Designing a minibinder for a putative restriction endonuclease

What does a binder do with a tyrosine that sits on a loop, with greasy strands close by? That is the question posed by this target, a putative restriction endonuclease from the Bathymodiolus azoricus thioautotrophic gill symbiont. The binder is a chain of 64 residues. All structures and binding outcomes here are computed by a model, not measured, so whether any design really binds is unknown.

Target sequence: MSTAQGNMADIVCDYGDFGLTVEVTMQGGQRQYETEGEPVTRHLAKVKRETDKPAYCFFIAPNINEACIAYFYGLHKINISYYGGKSTIVPLPLSIFLKNG
Starting binder sequence: QEAAFFAVAAASASGGSSVSSFLSFISRPARSKERLTEEEKEMLRRILENGPVEEIFKAFFDSQ

The tyrosine is the target's Y15. Near it lie F18 on a loop, F58, I60 and V90 on strands, and F97 on a helix. Polar and charged residues, among them E66, Y73, H76 and K77, line another part of the site. In the starting design, binder residues P29, L36, K41 and L44 all pack against Y15, while F57 and F60 on helix 4 cover the target's P91. This design is the first reference. Each mutant below is compared with the reference of its moment, and replaces it only if it is predicted to be better.

1. Problem: The first mutant carries P29→V and A30→L near the end of binder helix 2, and K33→P in the loop that follows. Does it improve on the reference? Solution: Yes, it is expected to be a stronger binder, and it becomes the reference. A30 only grazes the target's V12, whereas L30 packs on V22, I60 and F97. K33 has no steady partner; P33 packs on I11 and C13, and its backbone hydrogen-bonds to Y15. V29, however, gives up the packing of P29 on Y15. A larger greasy side chain at 30 probably suits these greasy neighbors, but the whole pose shifts and the substitutions come together, so none can be credited alone.

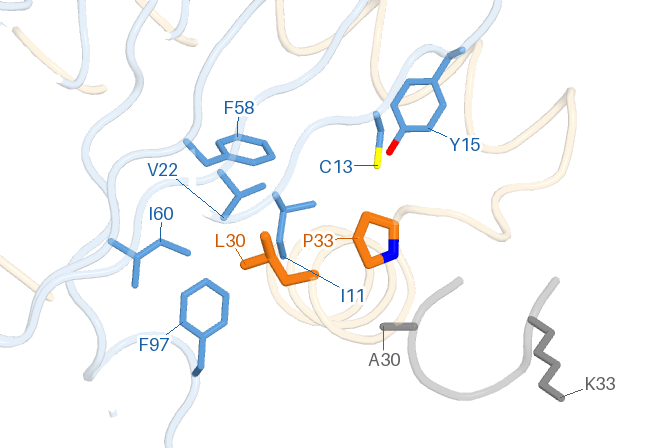
A30→L and K33→P, with the old side chains in gray, the new ones in orange and target residues I11, C13, Y15, V22, F58, I60 and F97 in blue. Dashes in these pictures mark polar contacts in a single prediction; some don't hold up in repeat predictions, and the text doesn't count them.

2. Problem: Now take Q1→N at the binder's first residue, L23→F on helix 2 and L44→F on helix 3. Do two added aromatic rings help? Solution: The predicted effect is negative, and the reference stays. F23 packs on the target's I96, which L23 merely brushes, and F44 keeps Y15, F18 and F58 while adding L20. At the chain's start, though, the Q1 side chain loses its hydrogen bond to the backbone of I64 and its packing on I64 and P93. Asparagine is shorter, which may be why it falls short, but the mutant cannot say which substitution costs most.

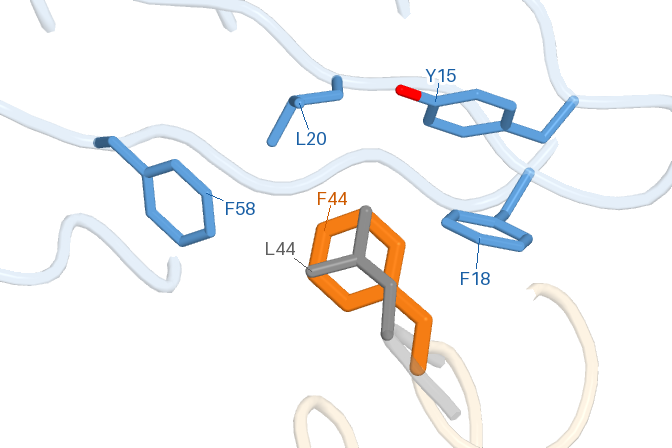
L44→F beside target residues Y15, F18, L20 and F58.

3. Problem: F60 sits on binder helix 4. What happens if F60→V trims this large ring to a small branched side chain? Solution: The mutant ranks higher than the reference and replaces it. V60 still packs on the target's I69, P91 and P93, just as F60 does. Elsewhere L23 gains F97, I26 gains F58 and E54 gains packing on K77, while Q1 and F5 lose their partners. Since this substitution is tested alone, the predicted gain belongs to it. A smaller greasy group seems to be enough here, though the contacts do not fully explain why it is better.

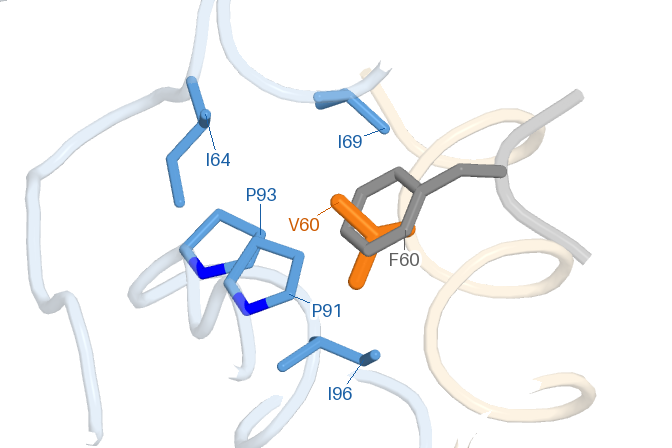
F60→V beside target residues I64, I69, P91, P93 and I96.

4. Problem: The next mutant places charge at two positions, S27→D on helix 2 and E54→K on helix 4. Does the site accept it? Solution: It is expected to be a weaker binder, so the reference is kept. D27 still packs on the target's F97, as S27 does. The larger change is at 54, where E54 packs on Y73 and K77 and forms a salt bridge with K77; K54 keeps only Y73. Two positive charges facing each other probably repel, but D27 may share the blame.

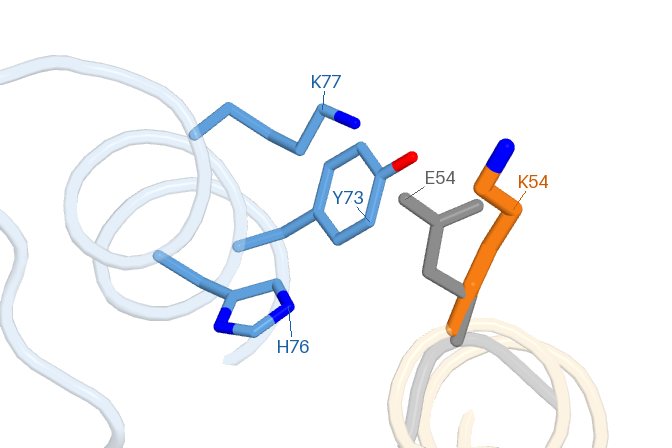
E54→K beside target residues Y73, H76 and K77.

5. Problem: Q64 is the binder's last residue, in a loop. Would Q64→F, an aromatic ring, hold the target better? Solution: Predicted affinity is lower, and the reference is unchanged. Q64 hydrogen-bonds to the target's E66 and packs on it. F64 packs on N65, E66 and I69, so it touches more of the surface but loses the hydrogen bond. With no other substitution present, the loss is due to this one. A likely reason is that phenylalanine's side chain cannot hydrogen-bond to a charged partner such as E66.

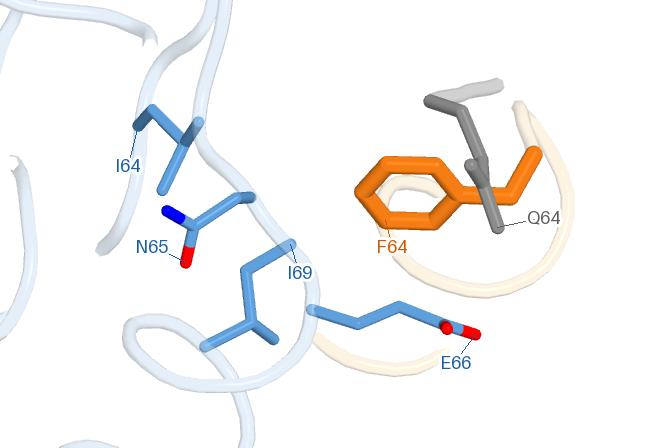
Q64→F beside target residues I64, N65, E66 and I69.

6. Problem: Two greasy side chains grow larger, V29→L on helix 2 and L48→F on helix 3. Is more surface simply better? Solution: Not by this prediction: the mutant comes out about level with the reference, which stays. L29 packs on the target's L20, V22 and F58, where V29 makes only light contact. F48 keeps Y56 and F58 and adds L20, C57, T88 and V90. But the pose shifts, and L23 loses I96, I26 loses F97 and L30 loses V22. Gains and losses may cancel out.

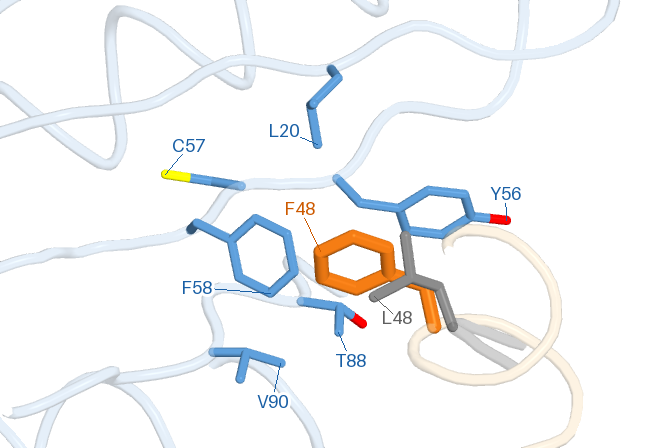
L48→F beside target residues L20, Y56, C57, F58, T88 and V90.

7. Problem: Here one side chain shrinks and another grows, with I26→A on helix 2 and A59→Y on helix 4. Which way does the balance tip? Solution: The mutant is predicted to strengthen binding and becomes the reference. I26 packs on the target's F58 and F97; A26 keeps only F58. Y59 does no more than A59, which grazes I96. Meanwhile F22 gains F58 and V90, and L30 gains F97, though L23 loses F97. The small alanine may leave room for its neighbors, but the substitutions are not separated.

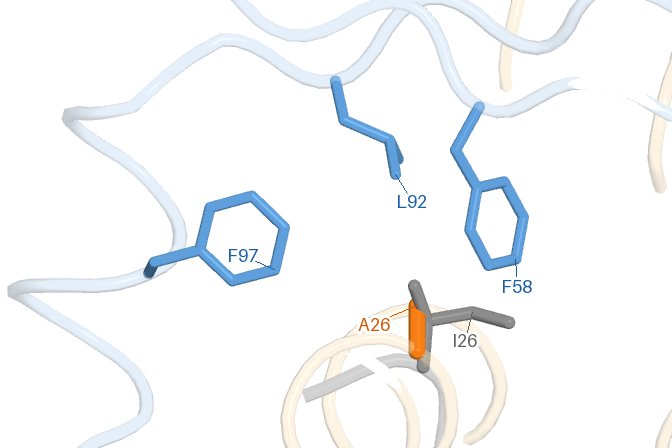
I26→A beside target residues F58, L92 and F97.

8. Problem: Positions 27 and 54 return, this time as S27→A and E54→P. Can the binder afford to give up the salt bridge of E54? Solution: Apparently so, since this mutant ranks higher and is the new reference. A27 packs on the target's I96 as well as F97. P54 loses the hydrogen bond to Y73 and the salt bridge with K77, keeping only light contact there. F57 gains I69 but loses H76, and P33 gains I11. Alanine has no polar group to set against greasy I96 and F97, which probably helps. The contacts do not show what P54 itself contributes.

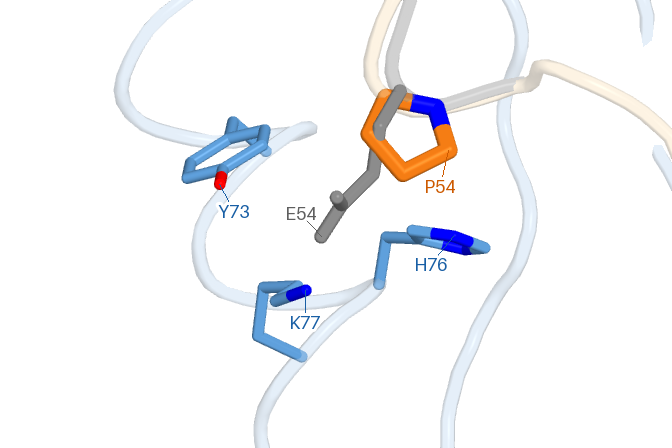
E54→P beside target residues Y73, H76 and K77.

9. Problem: What if A27→S restores the serine, joined by S24→P on the same helix? Solution: The result is expected to be a weaker binder, and the reference holds. S27 only grazes the target's I96 and F97, where A27 packs on both. Neither S24 nor P24 has a steady partner. F22 loses V90, A26 loses F58, and P33 trades I11 for C13. Serine's polar hydroxyl is probably a poorer match for this greasy spot, although P24 could also disturb the helix.

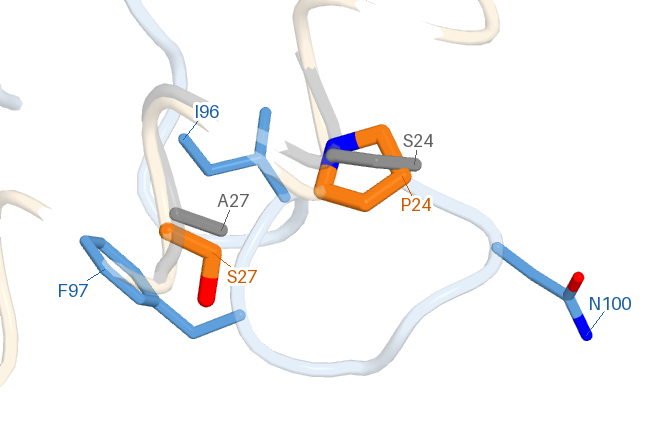
S24→P and A27→S beside target residues I96, F97 and N100.

10. Problem: R31→Q lies at the end of helix 2 and I56→M on helix 4. Are these mild swaps tolerated? Solution: Predicted affinity is lower, so the reference remains. The side chain of R31 hydrogen-bonds to the backbone of the target's F97 and packs on that residue; Q31 has no steady contact. M56 packs on V90 exactly as I56 does. Glutamine is shorter than arginine and may not reach, which makes position 31 the likelier source of the loss, not a proven one.

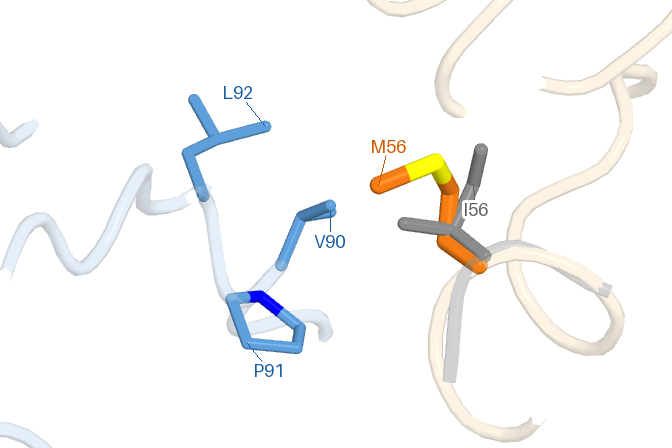
I56→M beside target residues V90, P91 and L92.

11. Problem: A26→M enlarges a helix 2 side chain, while P33→Q and L36→V alter the loop near the target's Y15. How much depends on that loop? Solution: The mutant ranks far lower, and the reference stays. M26 still packs on the target's F58. Q33 loses the backbone hydrogen bond to Y15 and only brushes I11, and V36 makes just light contact with Y15, where L36 packs. F22 also loses F58 and V90. Valine is smaller than leucine and probably covers less of the tyrosine, but the cost cannot be divided among the substitutions.

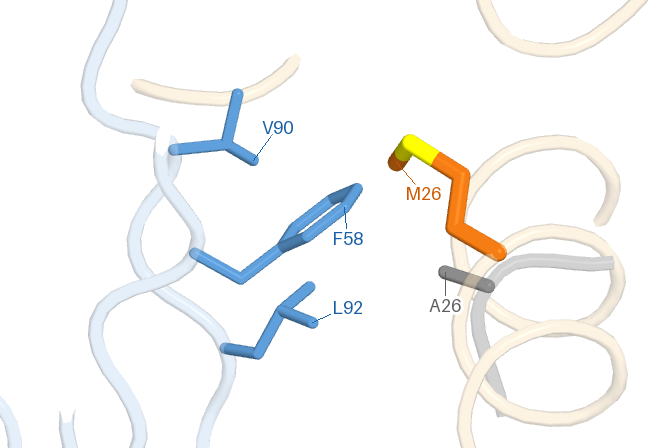
A26→M beside target residues F58, V90 and L92.

12. Problem: Consider F22→R on helix 2 with E49→F on helix 3, a ring replaced by charge and a charge by a ring. Is that an even trade? Solution: Far from it: the predicted effect is strongly negative, and the reference is kept. F22 packs on the target's F58 and V90, but R22 finds no steady partner. F49 packs on F18 and Y56 yet loses the hydrogen bond E49 makes to Y56. The pose shifts, and L30 loses V22, I60 and F97. A charged side chain is probably a poor fit beside F58 and V90, though both substitutions may contribute.

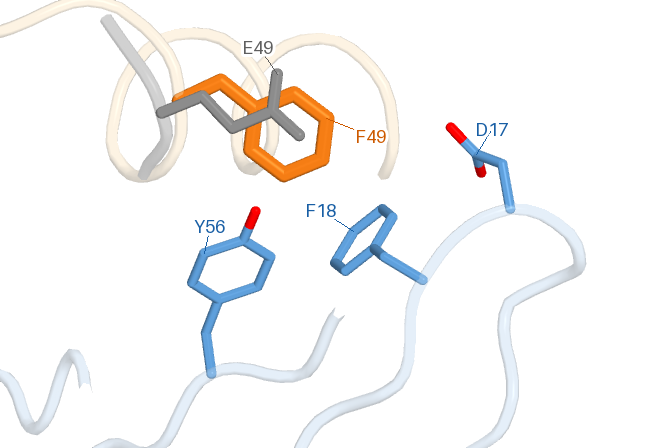
E49→F beside target residues D17, F18 and Y56.

13. Problem: If alanine suits position 27, would A27→Y, far larger, do more, here alongside L44→I on helix 3? Solution: No, the mutant is expected to be a much weaker binder, and the reference stands. Y27 packs on the target's F97 but loses I96. I44 holds on to F18 and gives up Y15 and F58. Tyrosine is perhaps too bulky for this spot, but I44 may also be costly.

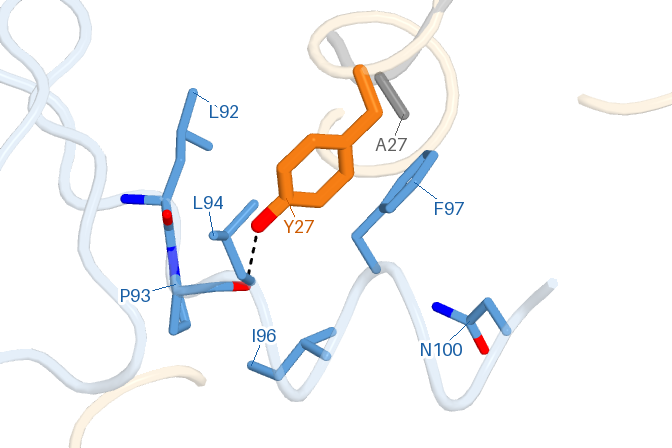
A27→Y beside target residues L92, P93, L94, I96, F97 and N100.

14. Problem: L23→Y and R31→L change helix 2, and L48→Y changes helix 3. Does the interface survive? Solution: Binding is predicted to weaken greatly, so the reference does not move. In the reference, R31 holds the target's F97, L48 packs on Y56 and F58, and L23 grazes L92 and I96. For the mutant, the model cannot place the binder with confidence, so its new contacts cannot be read and the cause stays open.

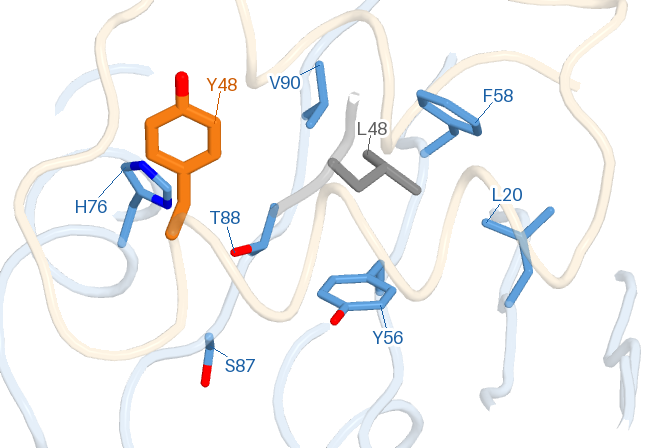
L48→Y, laid onto the earlier design's pose, beside target residues L20, Y56, F58, H76, S87, T88 and V90.

15. Problem: L36→D stands alone, in the loop facing the target's Y15. Could a hydrogen bond replace greasy packing? Solution: It is predicted to weaken binding severely, and the reference is retained. L36 packs on Y15; D36 hydrogen-bonds to it instead. F22 loses V90, A27 loses I96 and L30 loses V22, so the effects spread along helix 2. A charged, shorter side chain probably covers the tyrosine's ring poorly.

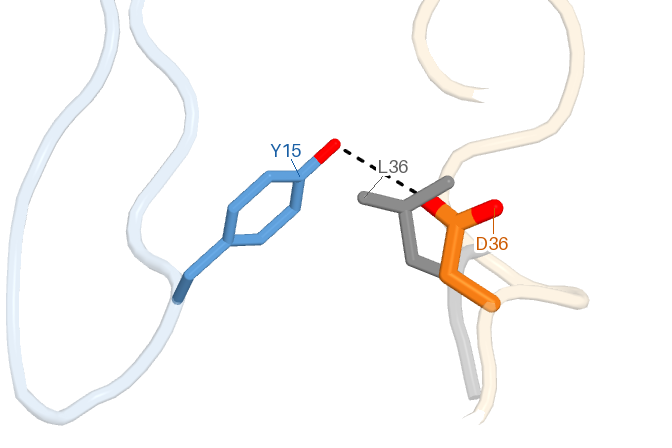
L36→D beside target residue Y15.

16. Problem: Finally, K58→R and F61→Y are close swaps on helix 4. Do they matter? Solution: Hardly: the mutant and the reference are predicted to bind about equally well, and the reference is kept. Neither K58 nor R58 has a steady partner. Y61 packs on the target's E66 and I69, as F61 does. The new residues resemble the old in size and character, which fits the lack of change.

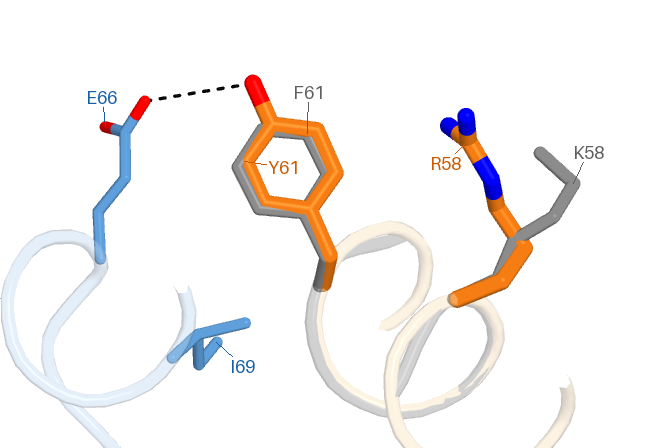
K58→R and F61→Y beside target residues E66 and I69.

The overall best is therefore the mutant of paragraph 8, which is predicted to bind far more strongly than the starting design.

Final binder sequence: QEAAFFAVAAASASGGSSVSSFLSFAARVLRSPERLTEEEKEMLRRILENGPVPEIFKYVFDSQ

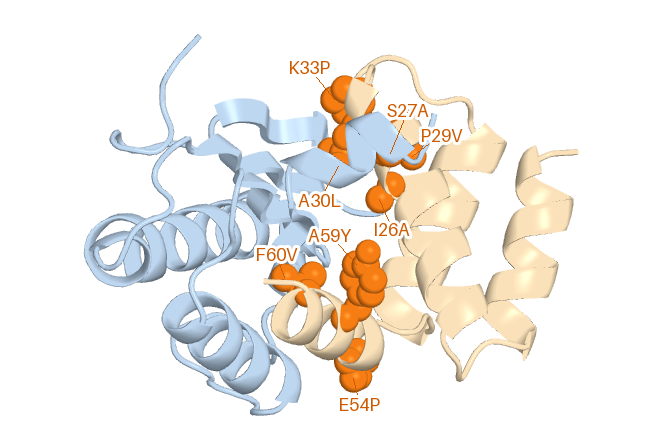
The whole final complex, target in pale blue and binder in pale orange, with the side chains that differ from the start as orange spheres.

What does this target want from a binder? The predictions favor a greasy side chain at 36 against Y15, since aspartate there, tested alone, is costly. They favor leucine at 30 against V22, F58, I60 and F97, and an aromatic at 22 against F58 and V90, though both lessons come from combined substitutions. Small alanines look best at 26 and 27. At 27, serine, aspartate and tyrosine all appear in weaker mutants, always with a partner.

Arginine at 31, reaching the backbone of F97, and proline at 33, beside I11 and Y15, also seem worth keeping. So does leucine at 44, while 48 may accept phenylalanine. On helix 4, valine at 60 is clearly favored over phenylalanine, and 61 appears to accept either phenylalanine or tyrosine. At the chain's end, a polar glutamine at 64 is preferred to a ring.

What is best avoided? Charge set against the greasy strands, a positive charge facing K77, and bulk added merely to touch more surface.